The target is a DUF6876 domain-containing protein from Hyphomicrobiales.

Target sequence: MTTRKKLNPAIMAQFTGSETFYRYGLAGDILFTEGVKYVADIAGAYWLLDIICIANVYEPKVRAEEFQLWVLCVGDNATSIVTCDDGNGNIVYEQVLNFTDFPEPGIRLYFCNGTILLPSEY

Starting nanobody, numbered sequentially along the chain: EVQLVESGGGLVQAGGSLRLFCAASGFTVSEYVMAWLRQAPGKRREWVALIERFGNIYYADSVKDRFTISRDNAKNTVSLQMNSLKPEDTAIYFCARGSIGEKPLWGQGTQVTVSS

Predicted starting complex, target first:
Amino acid sequence: MTTRKKLNPAIMAQFTGSETFYRYGLAGDILFTEGVKYVADIAGAYWLLDIICIANVYEPKVRAEEFQLWVLCVGDNATSIVTCDDGNGNIVYEQVLNFTDFPEPGIRLYFCNGTILLPSEY
Amino acid sequence: EVQLVESGGGLVQAGGSLRLFCAASGFTVSEYVMAWLRQAPGKRREWVALIERFGNIYYADSVKDRFTISRDNAKNTVSLQMNSLKPEDTAIYFCARGSIGEKPLWGQGTQVTVSS
């Protein structure tokens, strides 16, 4: 049985902005919203935030993009892919994951102005 | 009681090598971003190397090709092999565990001094 953590779409839709921001300590000035915190807490997905933050420090093609679309695609066979594109479909980062318990089909996150946020919070 | 304990520091001549060790207790190193940072006198603490949960490794440009970070999941340790040491590598070296939304967990540090 593939019991995966569940994200409630109705709760996710309620995140339309954020009054509180959370700092990623190892990546310096990167923040994330209340909606992203909800996702990370429920899905155990702080590792996804780690990937985004580390790429923004160490990947020049990612750092060069003012707006970033981050997509986690989760497949049936526990094979998963994280990608970053520039918002125009041009992929600037890709990482194949050998395992994740993040709920299918994955999630889309934005990064801009030093902040990770849900599309609904944009 | 979550702890990180660094060891392996010391005095070494330029061109020499040292291996630092970071022993973790209270958590599993393979579940977190683990990093080595350093702080020279009068300077900010700077990133040296990190290894993330899925095994990707990153190095600061200043240590690239000289230092190697590794993780031993059976011993729950992270290590830093430092080769071709230079006087500018002189610093206190800290092992760190990343935590989103919280300050990183740090060890006490271990002194590395490279003489010319």

All structures and binding outcomes here are computed predictions, not assay results.

## Round 1

The binder takes E to S at position 52, I to V at 100 and P to N at 104. E52 hydrogen-bonds to target Q95, I100 nestles among target Y24, F32, Y46 and L49, and P104 touches target G25 and L26.

The variant is predicted to reduce binding. It has no reliable pose, so contacts cannot explain why. The starting design remains the parent sequence.

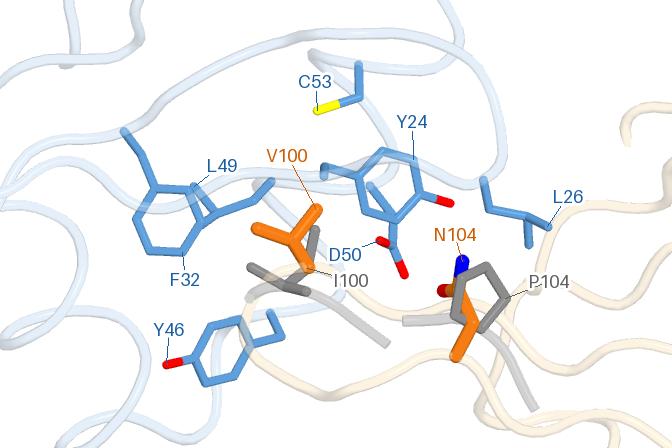
I to V at 100 and P to N at 104 (old side chains gray, new orange) near target Y24, L26 and Y46 (blue). Dashes in these pictures mark polar contacts in a single prediction; the text follows the consensus of the predictions, so the two can differ.

## Round 2

The substitutions are F to L at position 54 and N to A at 56. F54 rests on target W47 and L97, while N56 grazes target Q95.

Predicted binding verdict: worsened. No dependable placement emerges, though losing the aromatic ring may contribute.

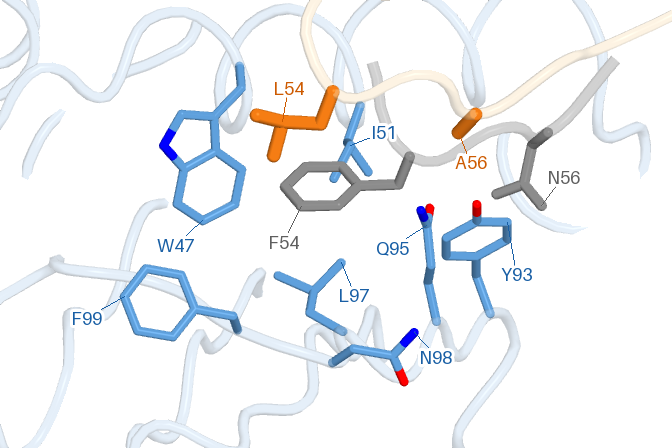
F to L at 54 and N to A at 56, near target W47, Q95 and L97.

## Round 3

This round combines N to K at position 56, G to W at 98 and I to V at 100. N56 and G98 only brush target Q95 and L26, respectively. I100 occupies the target's Y24, F32, Y46 and L49 pocket.

Binding rises sharply, per model, and this becomes the parent sequence. K56 forms a salt bridge with target E59 and touches target Y93. W98 covers target Y24, L26 and D50, while V100 keeps the pocket and hydrogen-bonds through its backbone to target D50. Binder Y58 gains a hydrogen bond to target E59, and P104 loses its contacts. Added burial and charge pairing plausibly help, but no substitution can be credited alone.

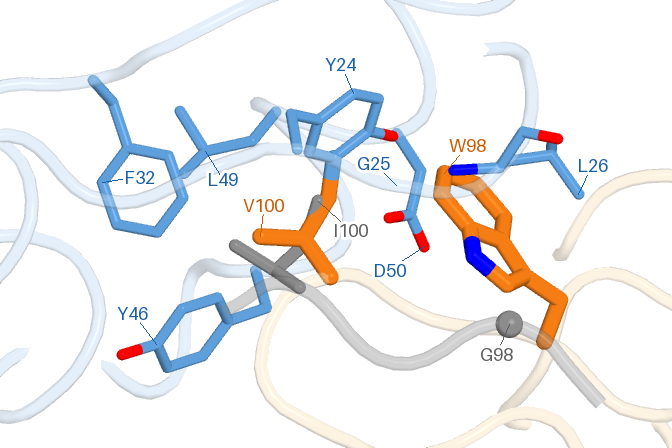
I to V at 100 and G to W at 98, near target Y24, L26 and D50.

## Round 4

The binder takes E to D at position 52, K to E at 103 and P to V at 104. E52 hydrogen-bonds to target Q95, and the others make no lasting contact.

Engagement with the target likely intensifies, and all three substitutions carry forward. The shorter D52 keeps the bond, E103 and V104 make no steady contact, and W98 now reaches target I54. These small changes do not clearly explain the gain.

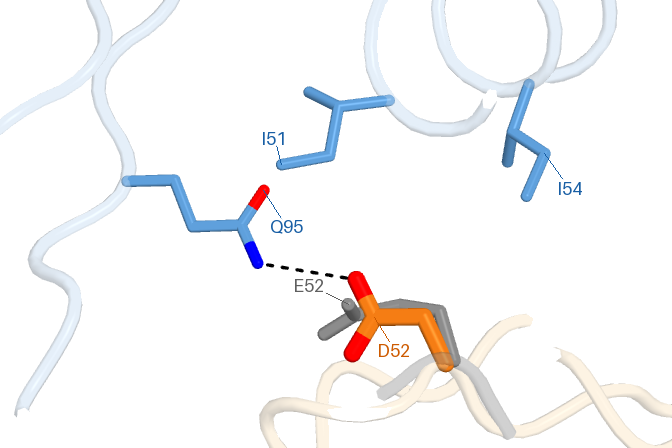
E to D at 52, near target I51, I54 and Q95.

## Round 5

The substitutions are R to L at position 53, F to I at 54 and Y to F at 58. R53 touches target W47, and F54 touches target W47, I51 and L97. Binder Y58 lies against target I54, Y58 and E59, hydrogen-bonding to the last.

Checked in silico, this looks like a major downgrade, with no trustworthy pose. Losing the ring at 54 or the hydrogen-bonding hydroxyl at 58 could be responsible.

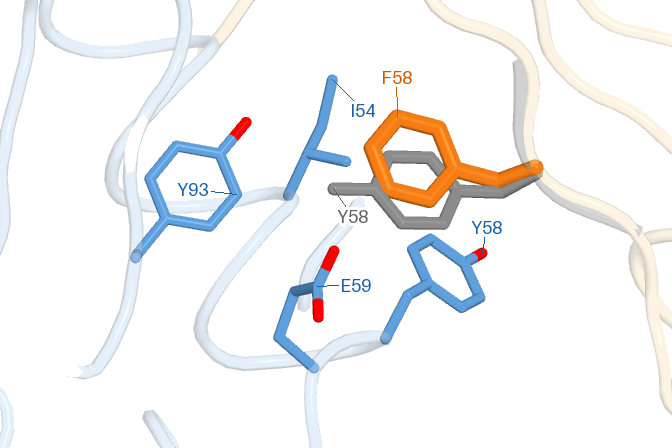
Y to F at 58, overlaid on the parent's pose near target I54, Y58 and E59.

## Round 6

Next come R to V at position 53, W to R at 98 and G to V at 101. R53 leans on target W47, W98 spans target Y24, L26, D50 and I54, and G101 skims target Y46.

Relative to the parent sequence, the variant greatly reduces predicted binding. V101 meets target Y46, but V53 scarcely reaches target W47 and R98 keeps only target Y24 and L26. Binder S99 and V100 lose their hydrogen bonds to target D50, suggesting that CDR3 sits less snugly.

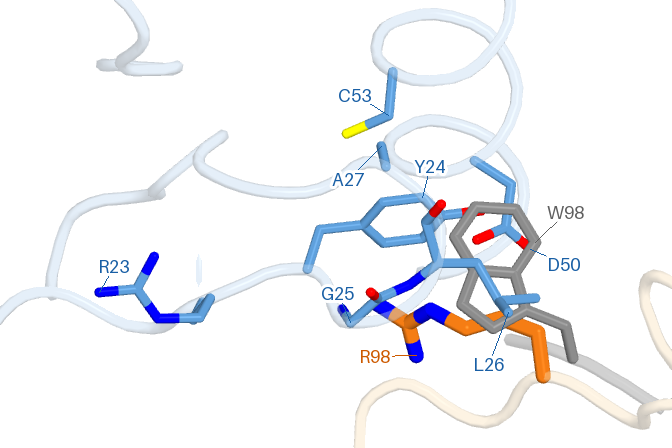
W to R at 98, near target Y24, L26 and D50.

## Round 7

The binder takes F to L at position 54, Y to T at 58 and W to A at 98. The old rings cover the target around W47, E59 and L26, respectively.

Computed binding verdict: much worsened. L54 loses target I51, T58 retains only target Y58, and A98 only target L26. Target D50 gains a salt bridge with binder R53 but loses its bond to S99. The smaller side chains probably bury too little surface.

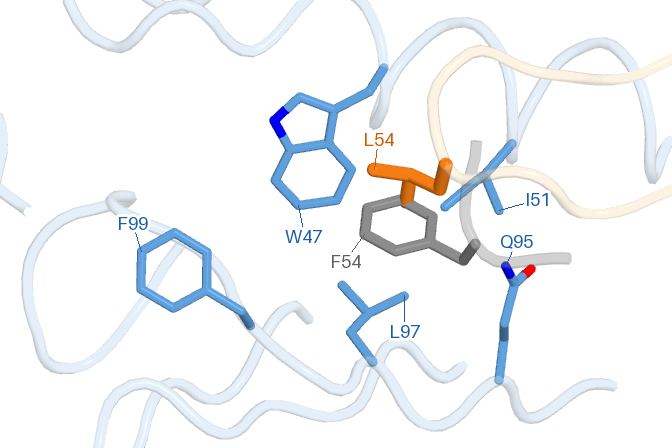
F to L at 54, near target W47, I51 and L97.

## Round 8

The substitutions are R to K at position 53, Y to V at 58 and S to D at 99. R53 touches target W47, while binder Y58 and S99 hydrogen-bond to target E59 and D50, respectively.

Binding drops steeply, per model, and the binder's placement is uncertain. D99 may repel target D50, and valine cannot supply tyrosine's hydrogen bond.

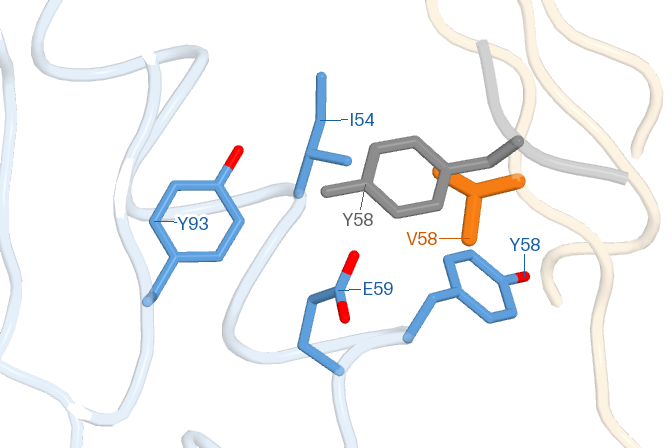
Y to V at 58, near target I54, Y58 and E59.

## Round 9

This round pairs F to Y at position 54 with Y to D at 58. F54 sits on target W47, I51 and L97, and binder Y58 on target I54, Y58 and E59.

Engagement likely fades badly. No reliable complex forms in the model, but a carboxylate near target E59 would plausibly be repelled.

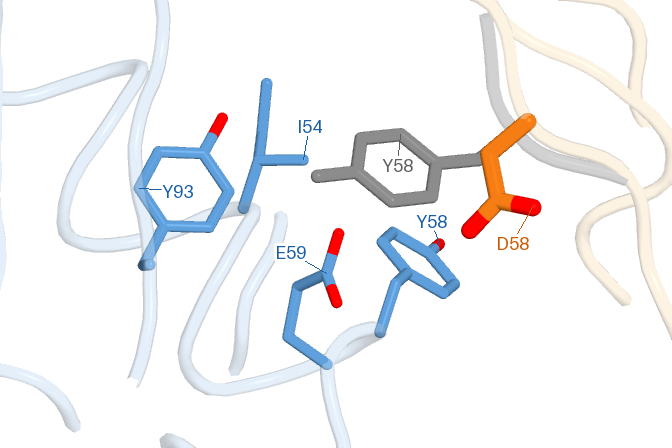
Y to D at 58, overlaid on the parent's pose near target I54, Y58 and E59.

## Round 10

The binder takes K to R at position 56, Y to A at 58 and S to H at 99. K56 pairs with target E59 and touches target Y93 and Q95. Binder Y58 also bonds to E59, and S99 to target D50.

In silico, this looks like a severe downgrade. The pose is unresolved, though disturbing the partners of both target acids may be costly.

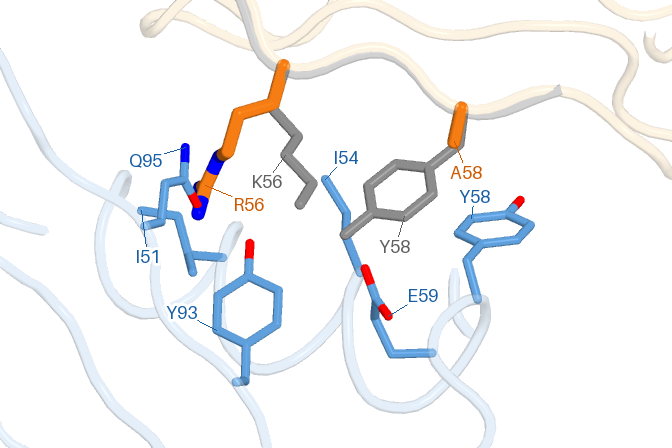
Y to A at 58 and K to R at 56, overlaid on the parent's pose near target E59 and Y93.

## Round 11

The substitutions are D to Y at position 52, F to N at 54 and V to I at 100. D52 bonds to target Q95, F54 covers the target's W47 patch, and V100 fills the pocket by target F32.

The variant is expected to reduce binding greatly and finds no convincing pose. Isoleucine fits the pocket in the starting design, so bulk at 52 or polarity at 54 seems the likelier cause.

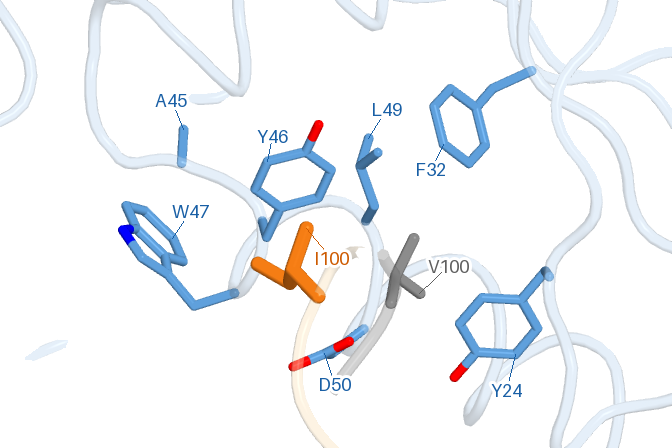
V to I at 100, overlaid on the parent's pose near target Y24, F32 and Y46.

## Round 12

Next come Y to K at position 58, W to Y at 98 and S to Y at 99. Binder Y58 and S99 bond to target E59 and D50, respectively, and W98 spans target Y24, L26, D50 and I54.

Modelled binding verdict: far worse. K58 takes over the salt bridge to target E59 from K56 but misses target I54. Y98 hydrogen-bonds to target Y58 while leaving target Y24 and D50, and Y99 trades the D50 bond for contact with target Y46. The new interactions apparently fail to repay the losses.

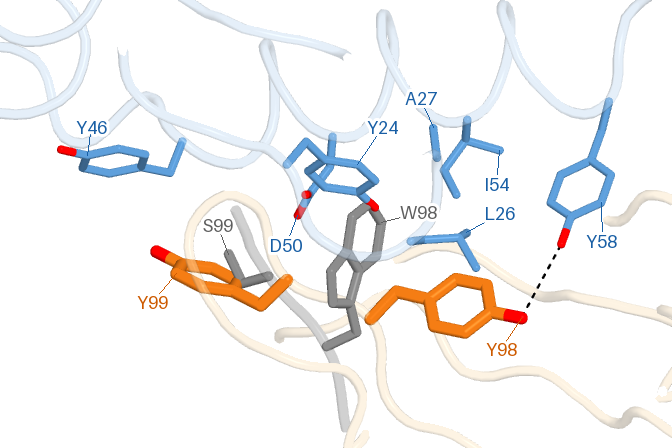
W to Y at 98 and S to Y at 99, near target L26, Y46, D50 and Y58.

## Round 13

The binder takes F to Y at position 54 and V to D at 100. F54 touches target W47, I51 and L97, and V100 holds the target's aromatic pocket and D50.

Binding falls heavily, per model. Y54 hydrogen-bonds to the backbone of target F99 but leaves W47 and I51. D100 keeps only target Y46, probably because a charge suits neither the greasy pocket nor the neighbouring acid.

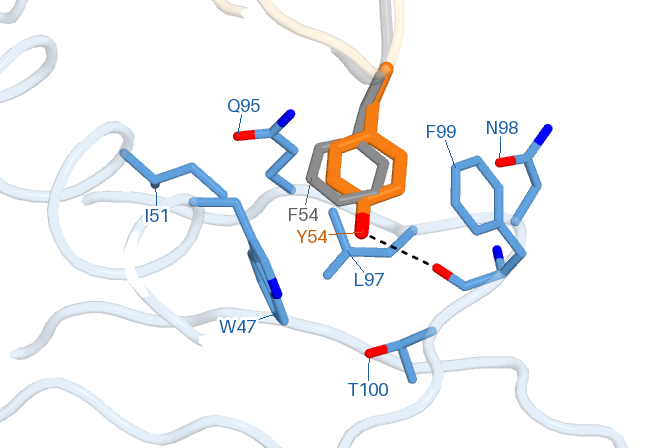
F to Y at 54, near target W47, L97 and F99.

## Round 14

The substitutions are L to Y at position 50, R to Y at 53 and Y to F at 58. Binder L50 and Y58 share target I54 and Y58, with the binder tyrosine also bonding to target E59. R53 touches target W47.

Engagement likely weakens a great deal. Without a credible pose, crowding at 50 and the missing hydroxyl at 58 remain guesses.

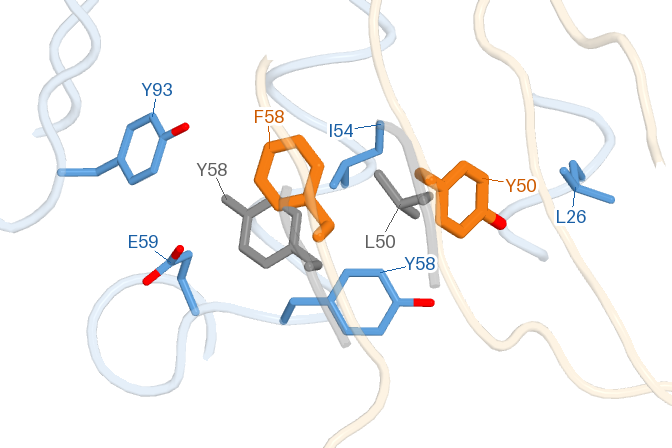
Y to F at 58 and L to Y at 50, near target I54, Y58 and E59.

## Round 15

This round pairs D to L at position 52 with W to M at 98. D52 bonds to target Q95, and W98 covers target Y24, L26, D50 and I54.

Checked computationally, it looks like a large downgrade. L52 exchanges its hydrogen bond for contact with target I51 and I54, while F54 loses I51 and K56 loses target Y93. M98 reaches only target L26, suggesting that a thin, flexible chain cannot replace the broad indole.

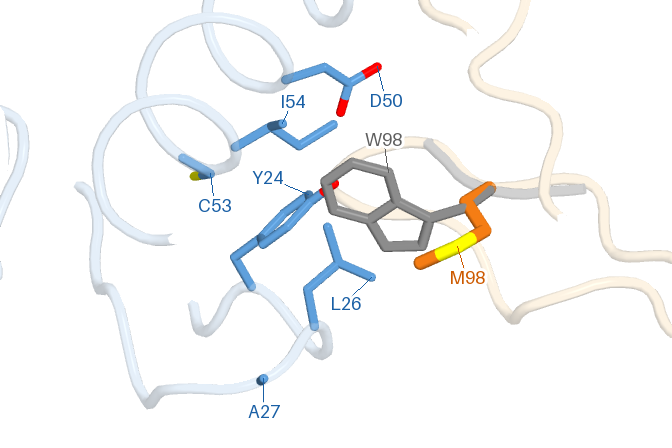
W to M at 98, near target Y24, L26, D50 and I54.

## Round 16

The binder takes R to P at position 53 and S to R at 99. R53 rests on target W47, and S99 hydrogen-bonds to target D50.

The variant improves predicted binding and becomes the parent sequence. P53 makes no steady contact, while R99 lies against target Y46 and forms a salt bridge with target D50. That charge pair plausibly helps, though proline may also shape CDR2, and the two effects are not separated.

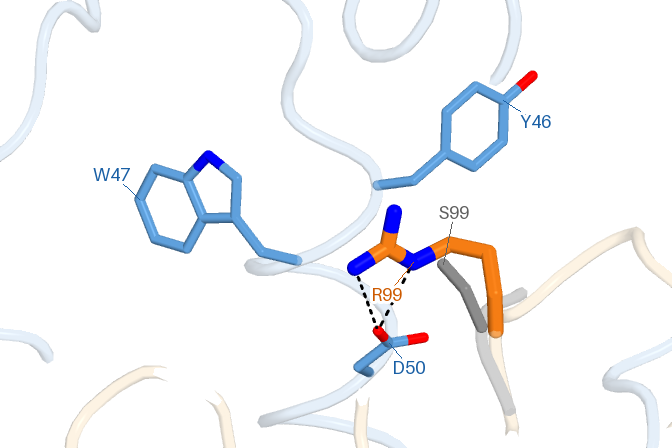
S to R at 99, near target Y46, W47 and D50.

## Round 17

The substitutions are D to W at position 52, F to Y at 54 and K to R at 56. D52 bonds to target Q95, F54 covers target W47, I51 and L97, and K56 pairs with target E59.

Predicted binding verdict: greatly worsened. No clear pose results, perhaps because the larger side chains overcrowd CDR2.

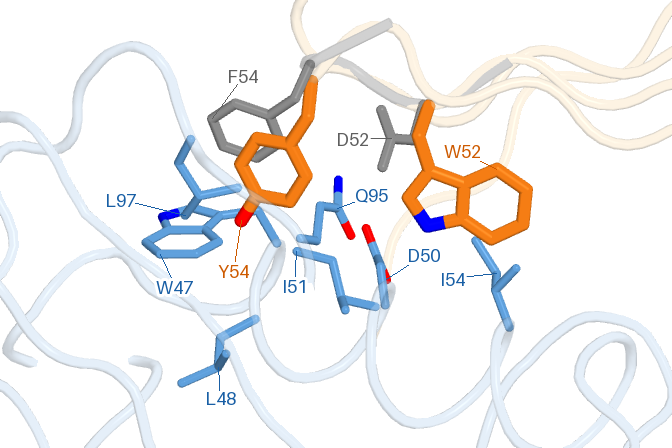
F to Y at 54 and D to W at 52, overlaid on the parent's pose near target W47, I51 and Q95.

## Round 18

The binder takes F to L at position 54 and V to F at 100. F54 occupies the target's W47 patch, and V100 its aromatic pocket beside D50.

Binding drops sharply, per model. L54 keeps the patch and adds target Q95, and F100 keeps the pocket and backbone bond. P53 now touches target W47, while D52 meets target I51 and loses its bond to Q95. With so much retained, the contacts explain the size of the loss poorly.

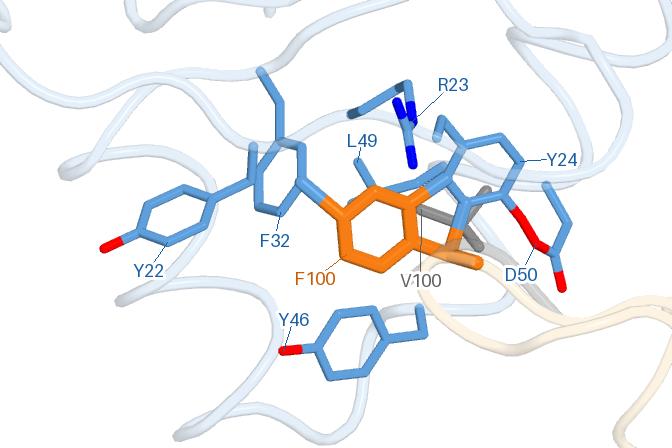
V to F at 100, near target Y24, F32, Y46 and L49.

## What the predictions favor

The best design comes from round 16 and is predicted to bind far better than the start, with a confidently modelled interface. It carries D52, P53, K56, W98, R99, V100, E103 and V104.

Final sequence: EVQLVESGGGLVQAGGSLRLFCAASGFTVSEYVMAWLRQAPGKRREWVALIDPFGKIYYADSVKDRFTISRDNAKNTVSLQMNSLKPEDTAIYFCARWRVGEEVLWGQGTQVTVSS

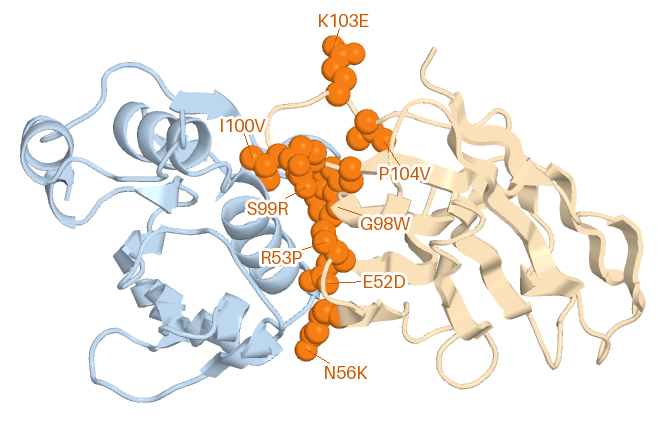
The final complex, with the target pale blue, the binder pale orange and side chains that differ from the start as orange spheres.

The predictions favor hydrophobic cover along the target helix from Y46 to Y58 and its surroundings. On the binder, that means phenylalanine at 54 for target W47, I51 and L97, leucine at 50 and tyrosine at 58 for target I54 and Y58, tryptophan at 98 for target Y24, L26 and I54, and compact valine at 100 for the aromatic pocket.

They also favor partners for the target's polar groups: binder K56 and the Y58 hydroxyl for E59, binder R99 and the V100 backbone for D50, and binder D52 for Q95. Position 53 need not touch the target.

Because substitutions always come in groups, what to avoid is inferred. The predictions disfavor variants that replace binder F54, Y58 or W98, put acids at 58, 99 or 100, or add large rings at 50, 52 or 100.